Designing a minibinder against a Tubulinosematidae plectin/eS10 domain protein

The target is a plectin/eS10 N-terminal domain-containing protein from Tubulinosematidae, possibly just one domain of it. The site spans several strands, neighboring loops and part of a helix.

Target sequence: MRRIKTEHILLMKKHLAEKNGIVVEDIVKGNHPVLNIPNLDVMCFCKSLEGKGMAKKTHVWKHSFYTLTKEGIIKLREELSYDVVLSVNLEQTANLNEETAIIN

Starting binder, 89 residues: GKKTIRLELEALEDPKEAIKILLLLLLFLRKFFGDDPDESTIEIVREPPGGGPPYLVATVVVDEEDVPIVRSMFEQIVTHELAKRRRQQ

Predicted structure:
């Protein structure tokens, strides 16, 4: 099982929510040239979306095109909104901890 | 209804690369819609009327509801391929 960094997941969700799809090369090594995320991470994330019925895969000429379904657009934007709220809460918690006196 | 859209791509240093990008788009559209869009064409404008560099034009006919995703995929293919070239330099 491949672990994908939380920051990479957020970047992919933001991209898909804005663009309604993504193109990725079918190359296991290397990074997506726009997002600078391992191609394998992009493919694994998008494959998960396909399995949930949130995206459709179209494969041509060593490229995989993932387009969001109508359901996928709705669900992904909901997930992104929740992820943004969680990120703000974590930032606020970190700021509170920073304000408490910490002895080094 | 059906819409005719023009997708323009300035010729790169090598026009063959620009053609490959447009062909990749058309292959995607063919598979995405299950058949070639009727009346799709690629043409080269070697001497633009107002001057400027040569460019290529893909003309495709799609349902109006599909125009946004077709434009998005075109822009993404172009950006993806240009970013690849910068990264490899």
């Amino acid at each position: 099982m491949r672990r994908i960094k939380t920051e990479h997941i957020l970047l992919m969700k933001k991209h898909l929510a804005e663009k309604n799809g993504i193109v990725v090369e079918d190359i296991v090594k290397g990074n997506h040239p726009v997002l600078n995320i391992p191609n394998l991470d992009v493919m694994c994330f998008c494959k998960s979306l396909e399995g949930k019925g949130m995206a459709k895969k179209t494969h041509v000429w060593k490229h995989s095109f993932y387009t969001l379904t109508k359901e996928g657009i709705i669900k992904l934007r909901e997930e992104l909104s929740y992820d943004v709220v969680l990120s703000v809460n974590l930032e606020q918690t970190a700021n509170l901890n920073e304000e408490t006196a910490i002895i080094n | 209804g059906k819409k005719t859209i023009r997708l323009e791509l300035e010729a790169l240093e090598d026009p063959k690369e620009a053609i490959k990008i447009l062909l990749l788009l058309l292959l995607f559209l063919r598979k995405f819609f299950g058949d070639d869009p009727d009346e799709s064409t690629i043409e080269i404008v070697r001497e633009p009327p107002g001057g400027g560099p040569p460019y290529l034009v893909a003309t495709v006919v799609v349902d109006e509801e599909d125009v946004p995703i077709v434009r998005s995929m075109f822009e993404q293919i172009v950006t993806h391929e240009l970013a690849k070239r910068r990264r490899q330099q």

All structures here are models, and the effects on binding are estimates that no experiment has checked.

Initially, the binder's first helix lies against target T58, V60, W61 and F65, while its second runs past target K19, V23, E25 and P33. Each variant is built on, and compared with, the best design so far.

L12R/L82R is predicted to be neutral. Neither binder position keeps in contact with the target, as leucine or arginine, so the starting design stays.

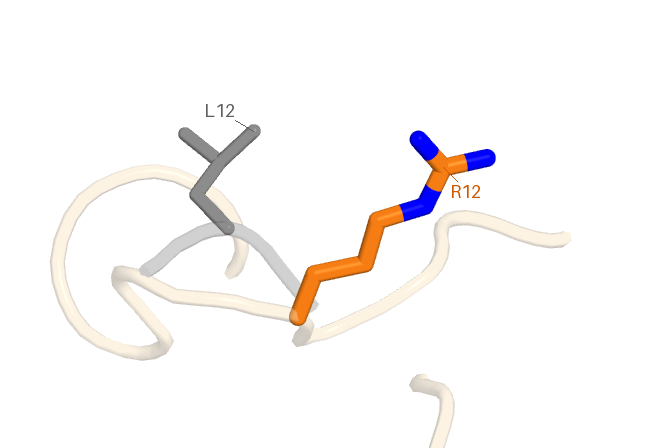
L12R, with no target residue near enough to draw; close-ups show old side chains in gray, new ones in orange and target residues in blue. Each close-up shows one of several predicted models, with close polar atoms joined by dashes; the text follows the consensus of the predictions, so the two can differ.

For S72R/T79E, the prediction is deleterious. E79 gains a salt bridge to target K19, but R72 gives up serine's hydrogen bond to that residue's backbone and rests against target N20. Binder L23 and L24 also lose target W61, suggesting a shift that outweighs the new charge pair.

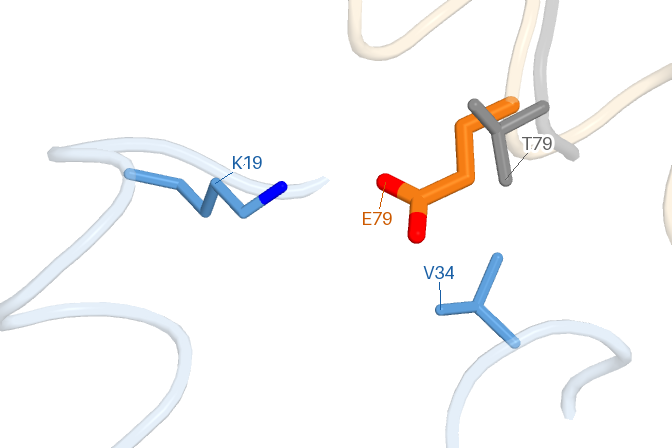
T79E with target K19 and V34.

T4R/Q76I is predicted to be beneficial and becomes the best design so far. Binder Q76 hydrogen-bonds to target H15 and the G21 backbone, whereas isoleucine packs against target K19, G21, I22 and V23. Binder E75 also picks up a salt bridge to target K19. Position 4 makes no lasting contact, so nonpolar packing at 76 is the likelier explanation, though the edits are not separated.

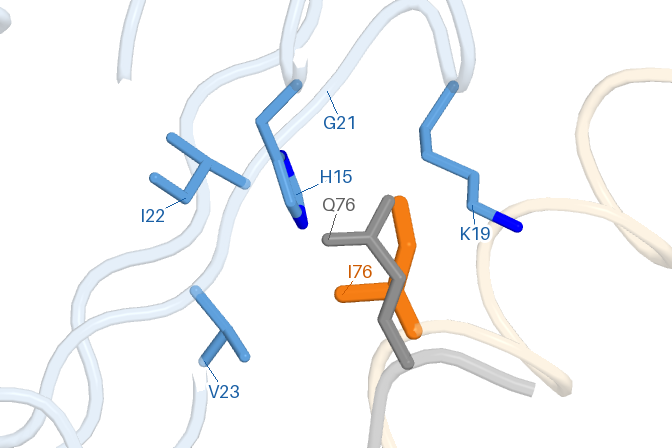
Q76I with target H15, K19, G21, I22 and V23.

K31I/K84Q comes out deleterious in the prediction. I31 still touches target T58 and V60 but cannot make lysine's hydrogen bond to the target H59 backbone. Q84 reduces a salt bridge with target E25 to a hydrogen bond. Either loss could matter.

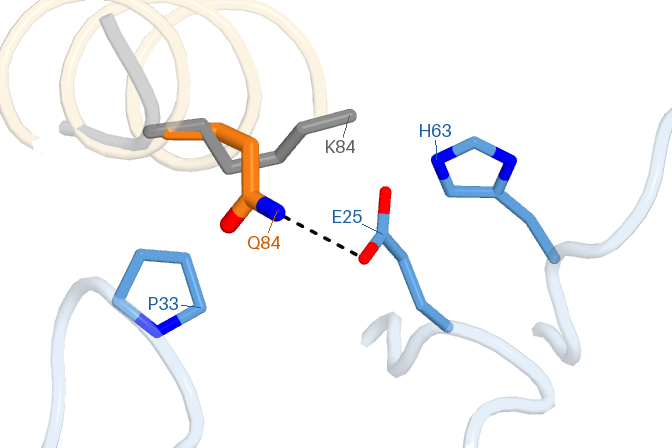
K84Q with target E25, P33 and H63.

The modeled effect of F32K/D38R is neutral, and it is not kept. Lysine retains phenylalanine's packing against target T67 and adds a hydrogen bond, while binder position 38 stays clear of the target. An aromatic ring seems unnecessary at 32.

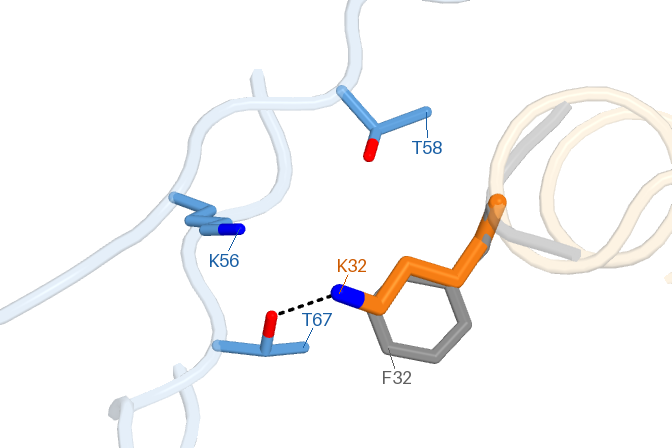
F32K with target K56, T58 and T67.

M73L/K84H is predicted to be strongly deleterious. Flexible M73 reaches target F65 and T67, but the shorter, branched leucine only grazes T67. H84 hydrogen-bonds to target E25 without the salt bridge, so both packing and charge pairing may suffer.

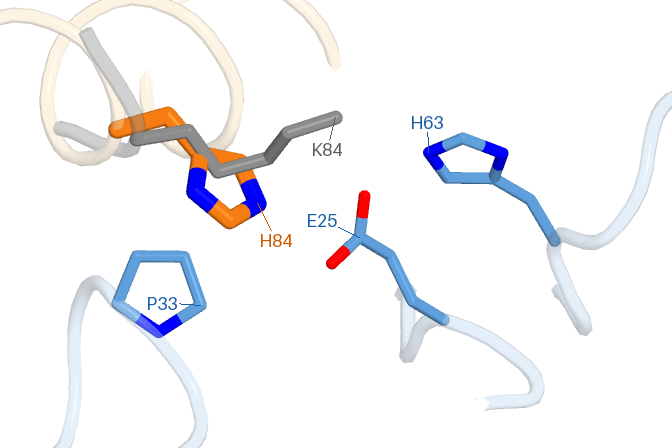
K84H with target E25, P33 and H63.

With F28Y/F32W/T79I, the predicted effect is also strongly deleterious. Y28 hydrogen-bonds to target T67, W32 reaches target K56, and I79 remains against target V34. Binder M73 loses T67, perhaps crowded out by the larger rings, but the contacts do not readily explain so large a drop.

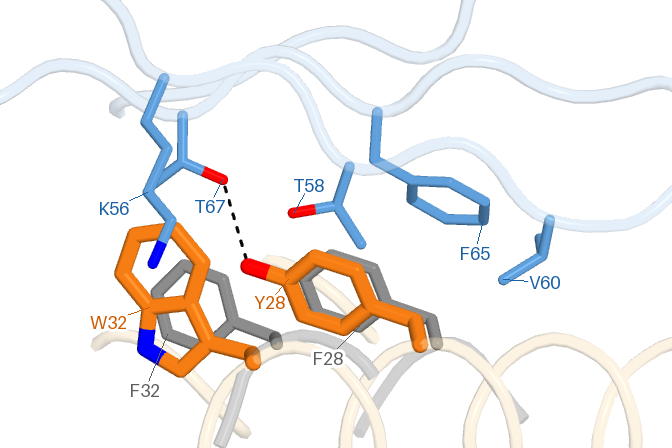
F28Y and F32W with target K56, T58, V60, F65 and T67.

L24A/F28H/E81S is predicted to be deleterious. H28 adds hydrogen bonds to target T58 and T67, but the small A24 and S81 both lose target H63. Binder L27 leaves target W61, and binder K31 loses target H59 and V60. The new polar contacts apparently cannot offset this.

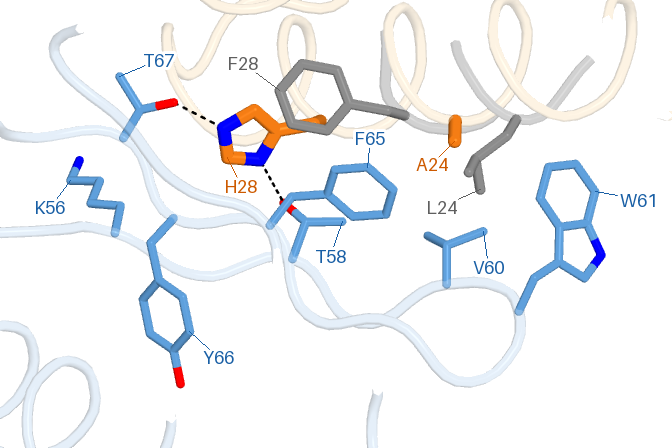
F28H and L24A with target T58, V60, W61, F65 and T67.

F32K/H80Y gives a neutral prediction and is set aside. K32 again hydrogen-bonds to target T67. Tyrosine keeps histidine's contacts with target V23, H32 and P33, extends to V24, E25 and H63, and hydrogen-bonds to the E25 backbone. The broader contact brings no clear gain here.

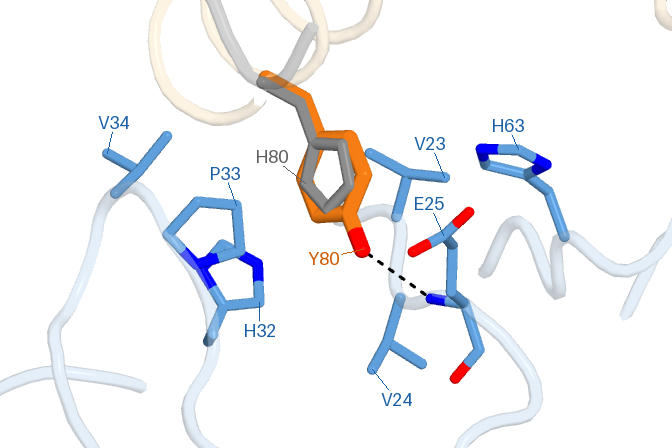
H80Y with target V23, V24, E25, H32, P33 and H63.

A strongly deleterious effect is predicted for F28T/I76Q/T79Y. The smaller T28 no longer reaches target T67, and binder M73 loses it too. Q76 recovers its hydrogen bonds at the expense of isoleucine's packing, while Y79 hardly meets target V34. Lost nonpolar contact on both helices is a plausible cause.

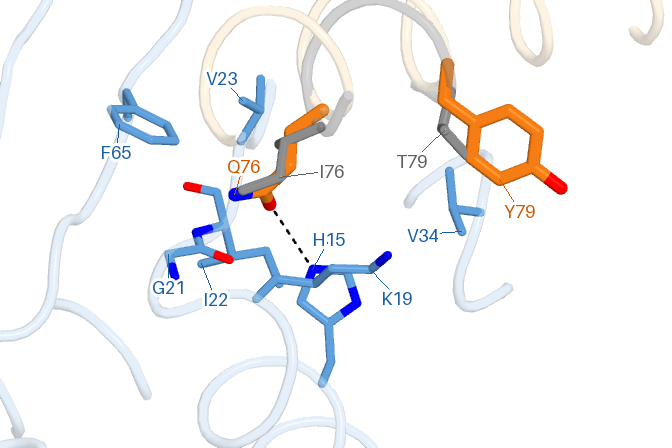
I76Q and T79Y with target H15, K19, G21, I22, V23 and V34.

L27Y/H80T is expected to be deleterious. Y27 sits on target V60 instead of W61, which binder L23 and L24 also lose. T80 keeps target V23 and P33 but trades H32 for V34. Threonine may be too short to replace a ring here.

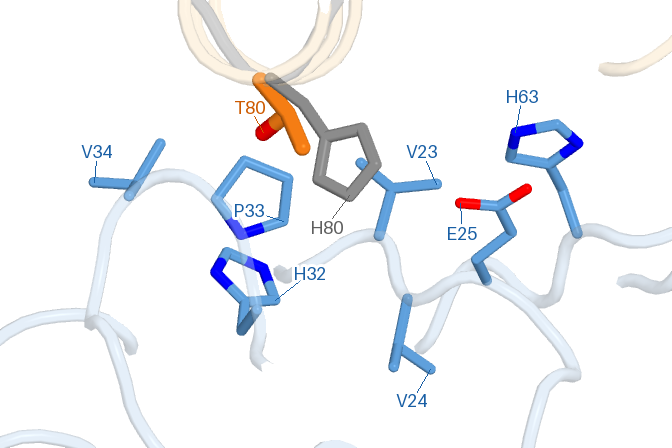
H80T with target V23, H32, P33 and V34.

The prediction for L27R/F32M/K84F is deleterious as well. R27 keeps target W61 and adds V60, and M32 keeps target T67. F84 packs against target E25 and P33 but cannot form the salt bridge, and binder E81 now lies close to E25. That leaves two acids together without the lysine, which is probably unfavorable.

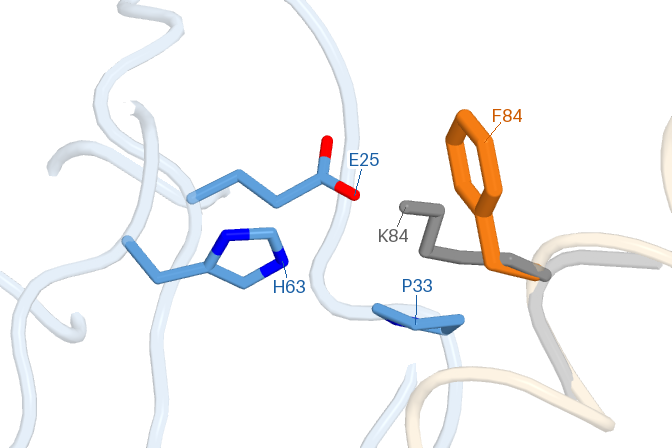
K84F with target E25, P33 and H63.

L27Y/M73I/H80Y is predicted to be neutral and is not carried forward. This time Y27 stays on target W61, so tyrosine does not necessarily break that contact. I73 only brushes target F65 and T67, while Y80 again spreads out and bonds to the target E25 backbone. A loss and a gain may be canceling.

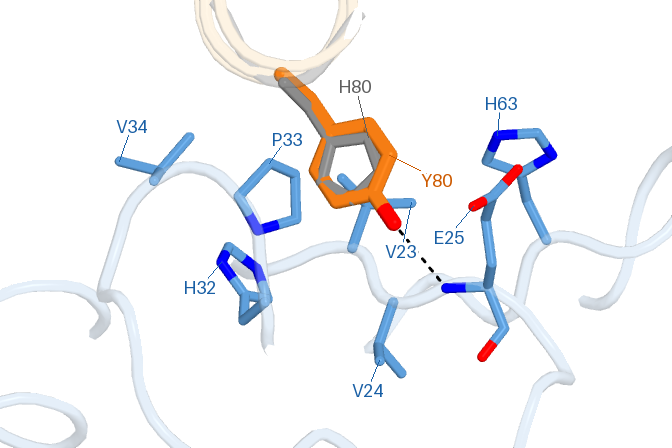
H80Y with target V23, V24, E25, H32 and P33.

For E8I/I77T/H80Y, the predicted effect is beneficial, making it the best design so far. Binder position 8 has no lasting target contact, and T77 retains little of isoleucine's packing on target F65. Y80 makes its backbone hydrogen bond to target E25 and adds target V24 and H63. Tyrosine is the visible gain, but both earlier variants containing it were neutral, so the credit belongs to the combination.

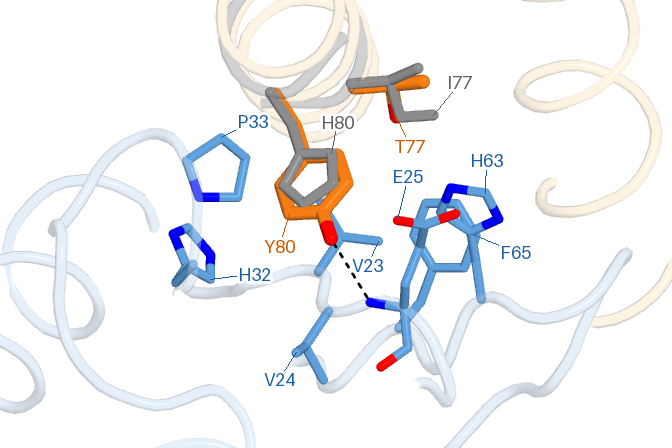
H80Y and I77T with target V23, V24, E25, H32, P33, H63 and F65.

E75Q/I76K is predicted to be strongly deleterious, and the model cannot place the binder reliably, so its new contacts are unknown. The edits remove the acid paired with target K19 and put a positive charge on the largely nonpolar patch beside that lysine. Either could plausibly disrupt the interface.

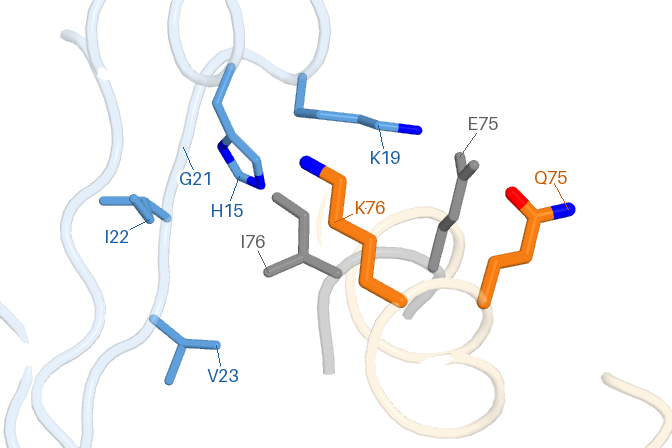
I76K and E75Q, overlaid on the earlier design's pose, with target H15, K19, G21, I22 and V23.

K3R/E64A is neutral in the model and is not kept. Neither binder position engages the target consistently, before or after the edits.

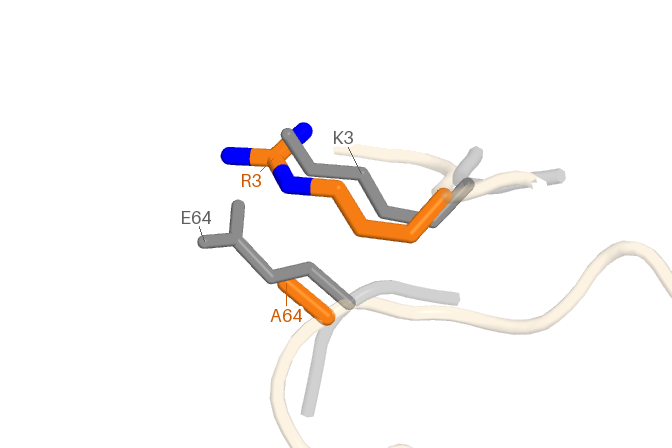
K3R and E64A, with no target residue near enough to draw.

The best design overall carries T4R/E8I/Q76I/I77T/H80Y. It is predicted to bind better than the start, with a confidently modeled interface.

Final sequence: GKKRIRLILEALEDPKEAIKILLLLLLFLRKFFGDDPDESTIEIVREPPGGGPPYLVATVVVDEEDVPIVRSMFEITVTYELAKRRRQQ

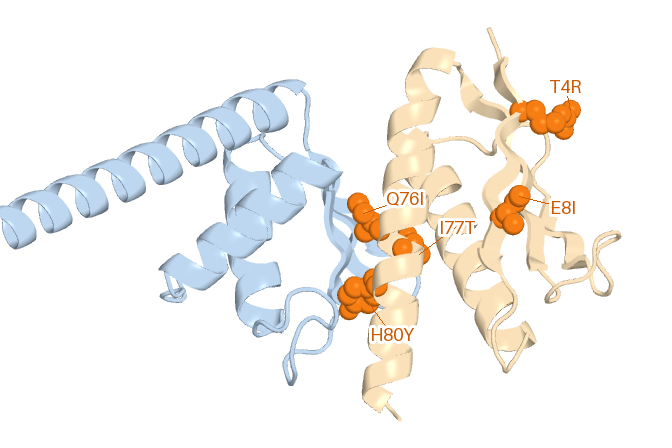
The final complex, with the target pale blue, the binder pale orange and side chains that differ from the start as orange spheres.

On the binder's first helix, the predictions favor nonpolar coverage of target V60, W61 and F65 by L23, L24, L27 and F28, with K31 bonding to the target H59 backbone. Position 32 tolerates lysine, but every variant replacing F28 fares worse, always alongside other edits.

On the second helix, they favor nonpolar I76 against target G21, I22 and V23, methionine at 73 reaching target F65 and T67, and a ring at 80 beside target H32 and P33, with tyrosine in the best combination. Polar partners surround these: S72 for the target K19 backbone, E75 for its charge, E81 for target H63, and K84 for target E25.

The predictions argue against polar or charged residues at 76, losing the positive charge at 84, and edits that pull the first helix off target W61. An added hydrogen bond or salt bridge does not appear to repay lost packing.